# A minibinder against alpha-ribazole phosphatase

The target was alpha-ribazole phosphatase from Sphingomonadales.

Target sequence: MKNGVKARTLHLIRHGAVEGAGCLNGHSDVAPTAEGLIACRTRAHGLSAARVIASDLSRARMAGEGIAQDLDLALTIDPRWRELNFGAWEGRDPAELGGAIAPFWDDPQTNPPPGGESWGDMQGRVAQALLAIEEDALVITHAGPMRAALGLLLGLTYRQTWAFHLPYAARISLRLWGDGAQVTELIA

Starting binder: MKTIRERFAEFLEELEKSGVKPDEEIKSLSRQAFMIAANPDNDDEEEVKKFNEILDRLKELLKER

Predicted starting complex, target first:
């Protein structure tokens, strides 16, 4: 047992199912379904944290509001936990993008959505949000920021973050120490 | 050999060049294919089989439209 090592637990939860059929929502503020909210609140049941932090987008924020109420915790709204800004692709279906999707898939750092964020842009804002977390926290966010956080905390490349299955309401829990991070639980 | 990502991107180019406006069936299947293809090195046998079925159906629909 090591004295003086400060550990904290970070729980990351992806928002649940949303209204509508689109899949390139990004900054578009689509509403969660009632089922999606329930799934997230269930996923957070019994967790301990000093606070809940949520993306300001409704699909995450509303889940965060419910979870904070359920657990009797303070809520912080932090837009740095938003999904990737898909720019010109916002609200469009993949069937409408043509061949432009391939460069983005190959390297989202150098081929961001037109008018949107690169992988590095999003990772930068998530890094700042993570630096602000000094105690146990439960973060309600989106798949993109969760992968960015995993990359930052575990030293993973973008492609390696896809080793983690992150469906709606997925939770990844990590234990953080000054000398590293460990995934302690993945509930998909 | 072409990956599922490459094959899906080619279909999307073909759809774009065809001038066919995607209806809801094409959009729904395209969203499913997109989610499978979004995983970069996805070679899971079940996922690839599902992707192939979706892509075959998409190609049929394009011919019909």
């Amino acid at each position: 047992m090591k004295n003086g090592v400060k550990a904290r637990t970070l729980h990351l939860i992806r928002h649940g199912a949303v209204e509508g059929a689109g899949c390139l929502n990004g900054h578009s503020d689509v509403a969660p379904t009632a089922e999606g909210l329930i799934a997230c609140r269930t996923r957070a049941h019994g967790l301990s944290a000093a606070r809940v932090i949520a993306s300001d987008l409704s699909r995450a924020r509303m889940a965060g509001e419910g979870i904070a109420q359920d657990l009797d915790l303070a809520l912080t709204i932090d837009p740095r936990w938003r999904e990737l800004n898909f720019g010109a692709w916002e609200g469009r279906d993949p069937a409408e993008l043509g061949g432009a999707i391939a460069p983005f898939w190959d390297d989202p750092q150098t081929n961001p959505p037109p008018g949107g964020e690169s992988w590095g842009d999003m990772q930068g804002r998530v890094a700042q949000a993570l630096l602000a977390i000094e105690e146990d926290a439960l973060v309600i966010t989106h798949a993109g920021p969760m992968r960015a956080a995993l990359g930052l905390l575990l030293g993973l490349t973008y492609r390696q973050t896809w080793a983690f299955h992150l469906p709606y309401a997925a939770r990844i829990s990590l234990r953080l120490w000054g000398d590293g991070a460990q995934v302690t639980e993945l509930i998909a | 050999m072409k990956t599922i990502r490459e094959r899906f991107a080619e279909f999307l180019e073909e759809l774009e060049k065809s001038g066919v406006k995607p209806d809801e069936e094409i959009k729904s299947l395209s969203r499913q294919a997109f989610m499978i293809a979004a995983n970069p090195d996805n070679d899971d046998e079940e996922e690839v089989k599902k992707f192939n079925e979706i892509l075959d159906r998409l190609k049929e629909l394009l011919k019909e439209r």

Binding was never measured, and every structure and outcome here is a computed prediction.

## The two helices

Design 1 substituted E to L at binder position 16, where the glutamate in helix 1 had rested against target G98. It ranked far worse than the starting baseline. No reliable pose emerged, so the idea that this site preferred a polar side chain remained an inference.

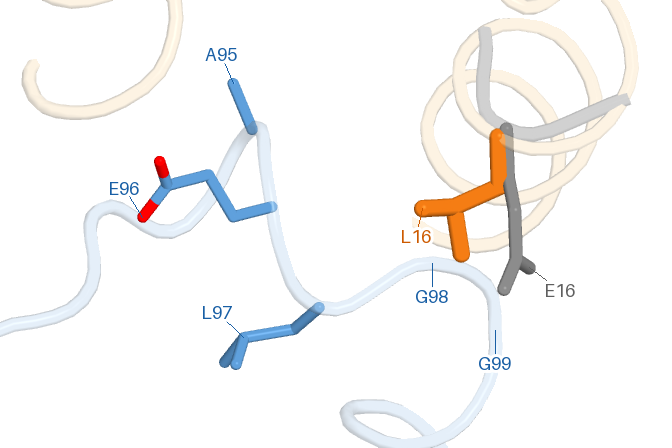
E to L at position 16, overlaid on the earlier pose near target G98 and G99, with the old side chain gray, the new one orange and target residues blue. Dashes in these pictures mark polar contacts in a single prediction; a bond that most other predictions lack is treated as absent in the text.

Design 2 changed R to N at position 31 in helix 2. The arginine had lain along target A21, G22 and C23, hydrogen bonding to the A21 backbone and forming a salt bridge with D93. The substitution was predicted to impair binding severely. The binder could not be placed with confidence, perhaps because asparagine lacked the reach and charge to span those target loops.

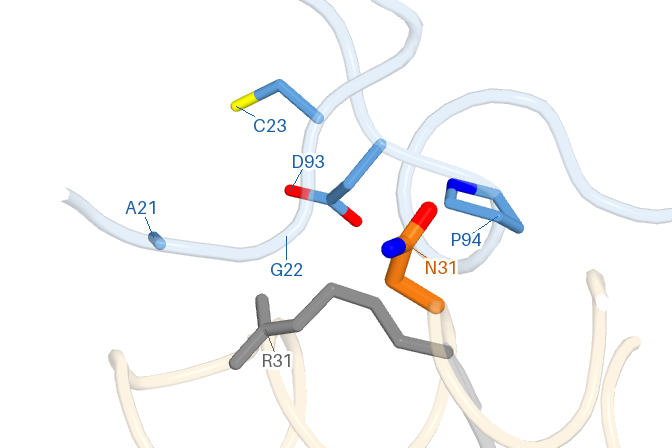
R to N at position 31, with target A21, G22, C23 and D93.

In design 3, L to F at position 12 replaced a helix 1 leucine nestled against target P94, A95 and G98. The result was far inferior by the score. Its pose was uncertain; a rigid aromatic ring may have been too bulky for this spot.

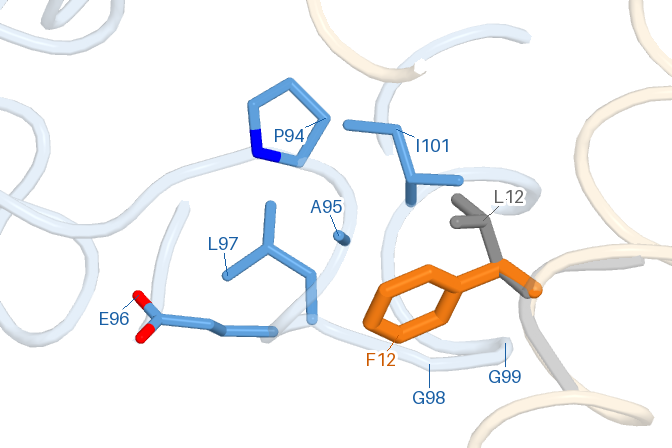
L to F at position 12, overlaid on the earlier pose near target P94, A95 and G98.

Design 4 combined I to L at position 4 with M to E at position 35, one in each helix. Neither original residue had touched the target consistently. The pair ranked better and became the baseline. The new residues made no steady contact either, leaving the gain without a direct explanation. Elsewhere, binder R5 acquired a hydrogen bond to target Y158.

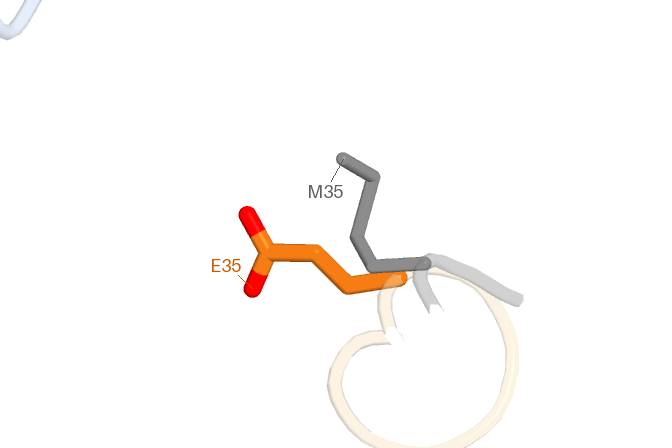
M to E at position 35, with no target residue near enough to draw.

Design 5 tried E to N at position 16, where the glutamate now both touched target G98 and hydrogen bonded to the G99 backbone. It ranked worse. Asparagine only grazed G98. Taken with the leucine result, this suggested that the site needed glutamate's length or charge, beyond polarity alone.

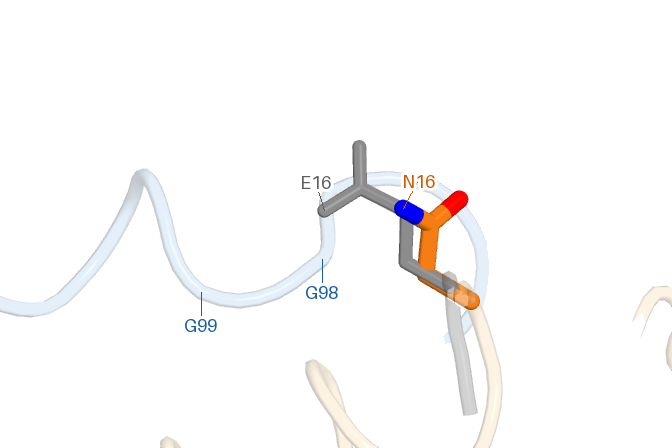
E to N at position 16, beside target G98 and G99.

## The loop after helix 2 and the neighboring helical face

Design 6 altered the binder loop with D to N at position 41 and N to E at position 42. D41 had formed a salt bridge with target R159, while N42 had no steady partner. Superior by the score, this design became the baseline. N41 lay against target H165, and E42 made no lasting contact. The salt bridge thus seemed dispensable, although neither substitution could be credited alone.

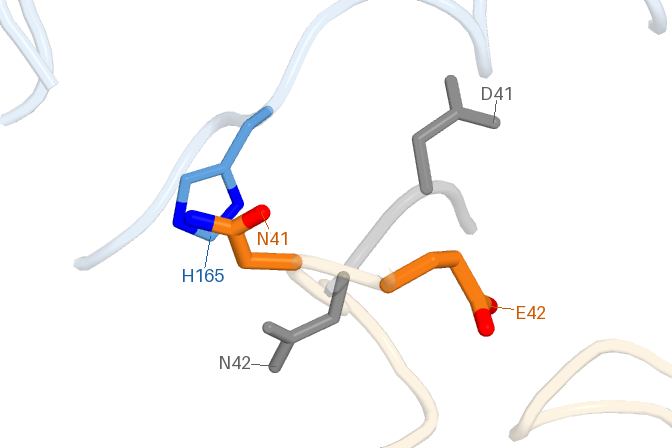
D to N at position 41 and N to E at position 42 near target H165, with the old binder overlaid on the new pose.

Design 7 made two substitutions in helix 2, E to N at position 35 and A to I at position 38. In this baseline E35 touched target A21 and hydrogen bonded to Y168 and the G22 backbone, while binder A38 brushed target W105 and W162. Predicted binding was greatly impaired, and no dependable pose was found. Lost hydrogen bonds or crowding by the branched isoleucine could have been responsible.

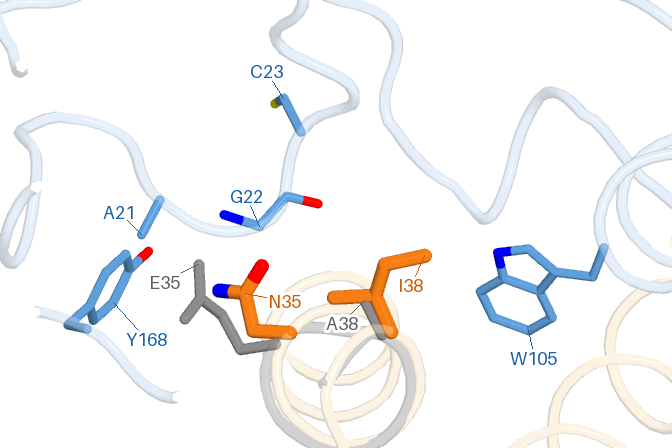
E to N at position 35 and A to I at position 38, overlaid on the earlier pose near target G22, W105 and Y168.

Design 8 paired K to A at position 27 with R to K at position 31. These helix 2 residues had formed salt bridges with target E96 and D93, respectively. It ranked far worse, with its placement unresolved. Removing one positive charge and shortening the other side chain plausibly spoiled the match to this acidic patch.

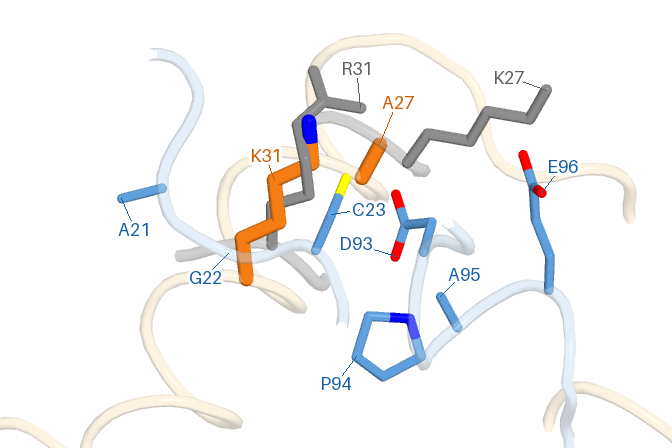
K to A at position 27 and R to K at position 31, with target G22, D93 and E96.

Design 9 introduced R to A at position 5 in helix 1 and F to L at position 34 in helix 2. R5 had touched target W105 and W162 and hydrogen bonded to Y158; F34 had covered target G22, L24, P94 and W105. The design was inferior by the score. A5 kept only the W105 contact, whereas L34 retained most of the ring's partners. The missing hydrogen bond or the reduced hydrophobic bulk may have mattered.

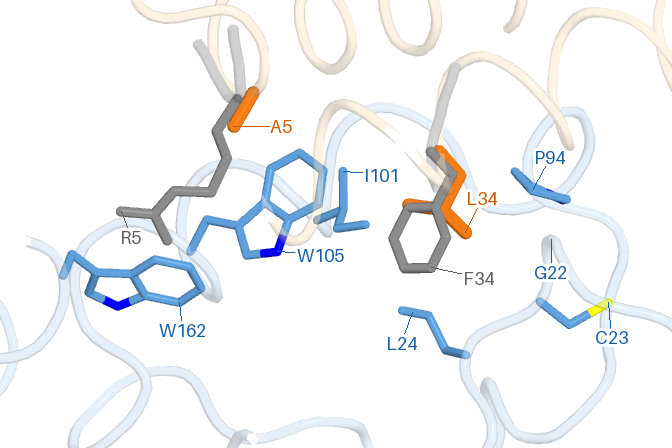
R to A at position 5 and F to L at position 34, with target L24, P94, W105 and W162.

Design 10 changed D to Y at position 43, a loop site without steady target contact. It was predicted to improve binding and was carried forward as the baseline. Tyrosine found no steady partner either, so the effect was presumably indirect. Among several shifts elsewhere, binder R31 regained target P94 and binder F34 regained target I101.

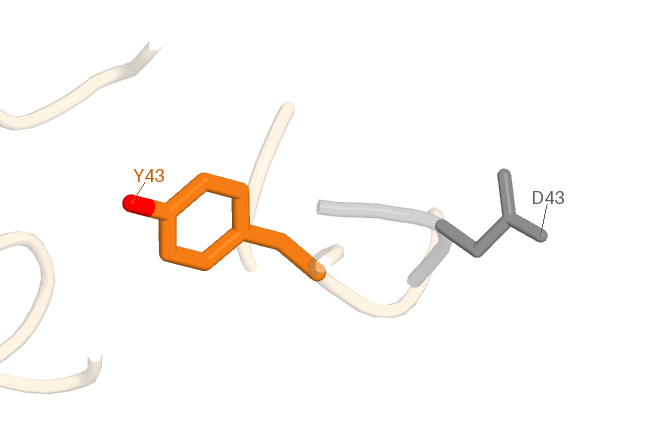
D to Y at position 43, with the old binder overlaid on the new pose and no target residue near enough to draw.

## Around target W105, R159 and W162

Design 11 altered helix 1 with R to P at position 5 and E to Y at position 13. R5 had leaned on target W105 and hydrogen bonded to its backbone and to Y158; E13 had touched target G99. The combination ranked worse. P5 and Y13 still met W105 and G99, but proline could not donate arginine's hydrogen bonds and may also have strained the helix.

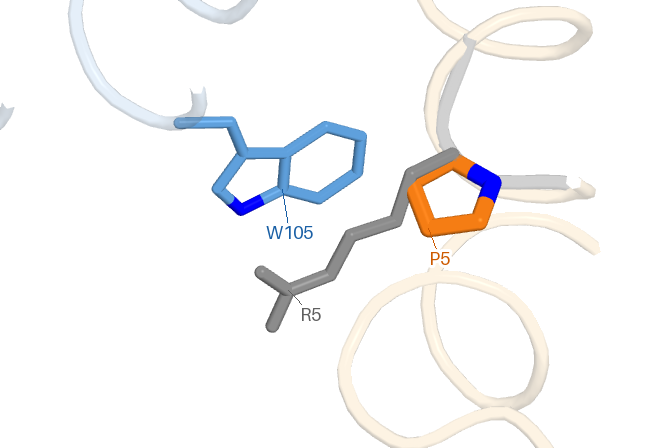
R to P at position 5 beside target W105, with the old binder overlaid on the new pose.

Design 12 joined A to Q at position 38 with N to D at position 41. A38 had skimmed target W105 and W162, while N41 now hydrogen bonded to both the backbone and side chain of target R159. The prediction was for impaired binding. Q38 added little contact, and D41 restored the salt bridge. Consistent with design 6, a neutral amide may have suited position 41 better, though glutamine could have shared the blame.

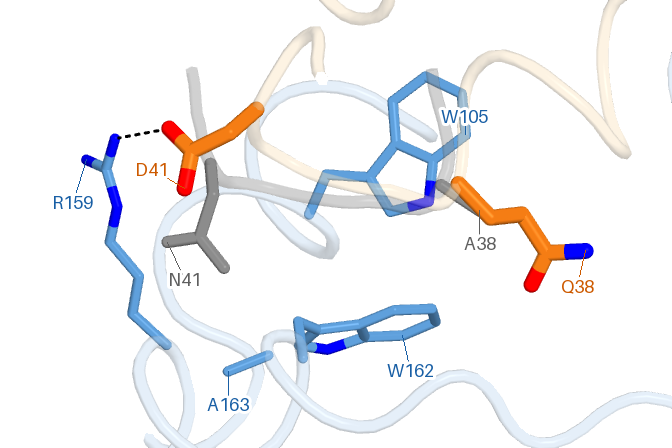
A to Q at position 38 and N to D at position 41, with target W105, R159 and W162.

Design 13 carried R to L at position 5 and P to V at position 40. The arginine had engaged target W105 and Y158, and the loop proline had sat against target Y158, R159 and W162. By the score, it was inferior to the baseline. The pose shifted, with L5 touching both tryptophans and V40 only grazing target H165 and P167. Losing arginine's hydrogen bonds or proline's rigidity could have loosened the fit.

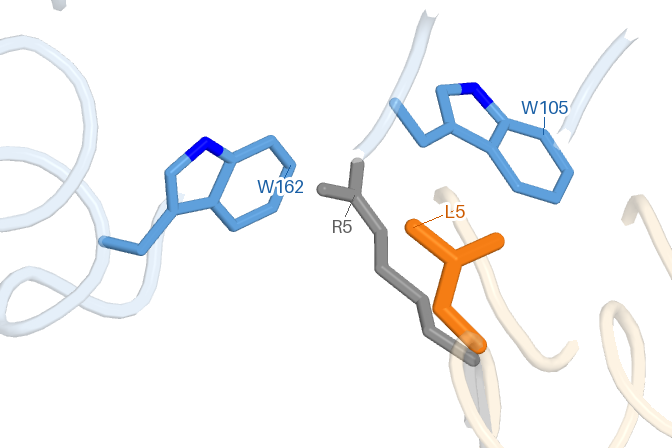
R to L at position 5 near target W105 and W162, with the old binder overlaid on the new pose.

In design 14, E to I at position 13 and N to F at position 39 replaced residues touching target G99 and W162, respectively. It ranked worse. I13 stayed on G99, but F39 in the loop met target R14 and A143 instead, and binder R5 lost its bond to the target W105 backbone. The new contacts apparently did not repay those surrendered.

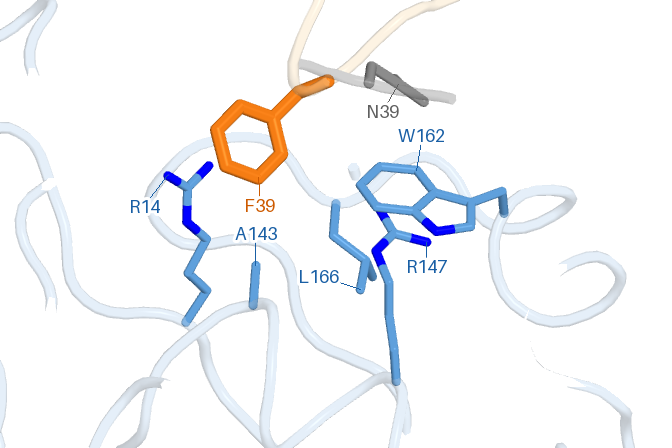
N to F at position 39 near target R14, A143 and W162, with the old binder overlaid on the new pose.

## Target W105 and the acidic patch

Design 15 combined R to Y at position 5 with K to R at position 27. R5 had hydrogen bonded to target W105 and Y158, while K27 had touched target D93 and paired with E96. A large impairment of binding was predicted. Y5 hydrogen bonded to target D106, and R27 formed salt bridges with both D93 and E96. Binder E16 and N41 also lost hydrogen bonds, suggesting that the local gains came at a wider cost.

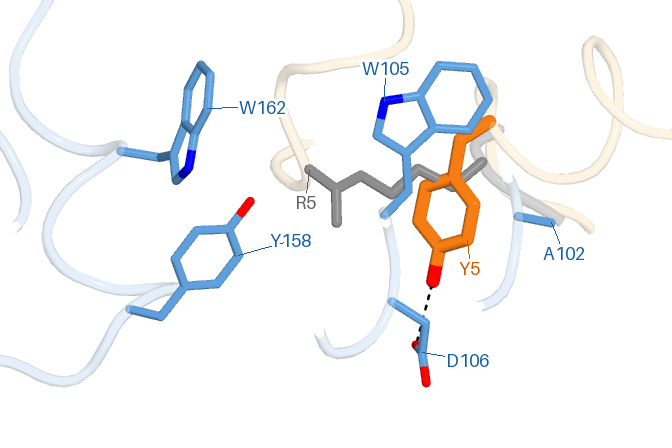
R to Y at position 5, with target W105, D106 and Y158.

Design 16 coupled F to V at position 8, where the helix 1 ring had rested on target W105, with K to R at position 27, beside target D93 and E96. It ranked far worse. V8 still touched W105 and R27 again bridged both acids, but binder R5 lost its bond to the W105 backbone. Valine may have covered the tryptophan poorly; R27, shared with design 15, was also suspect but was never tested alone.

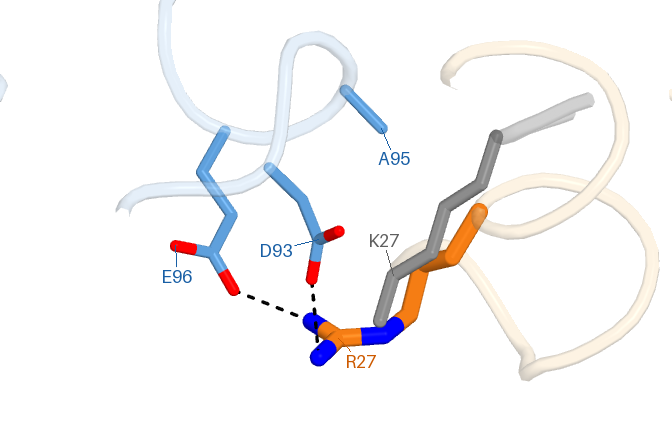
K to R at position 27, with target D93, A95 and E96.

## The interface as a whole

Design 10 was the best overall and ranked far better than the start. It carried I to L at position 4, M to E at position 35, D to N at position 41, N to E at position 42 and D to Y at position 43.

Final binder: MKTLRERFAEFLEELEKSGVKPDEEIKSLSRQAFEIAANPNEYDEEEVKKFNEILDRLKELLKER

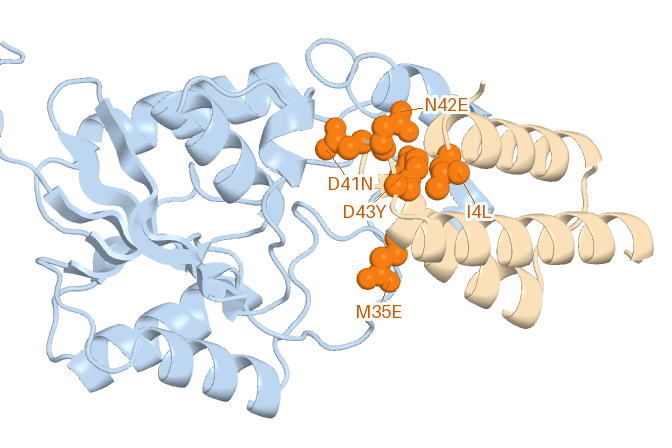
The final complex, with the target pale blue, the binder pale orange and side chains differing from the start as orange spheres.

The predictions favored preserving the helical contacts and adjusting their surroundings. Single substitutions gave the clearest support to binder L12 against target A95 and G98, a long acidic E16 reaching the target G99 backbone, and a long basic R31 paired with target D93. Tyrosine was preferred to aspartate at binder position 43, despite making no steady contact.

Paired substitutions pointed less firmly to aromatic binder residues F8 and F34 on target W105, R5 donating hydrogen bonds to target W105 and Y158, and K27 opposite target E96. In the binder loop, they favored N39, a rigid P40 and a neutral N41 along target R159 and W162.

The predictions argued against enlarging binder position 12, shortening 16 or 31, and, more tentatively, replacing R5 or adding bulk at 38. Designs that added a salt bridge at position 27 or 41 ranked worse, so extra charge pairs were no guarantee of better predicted binding.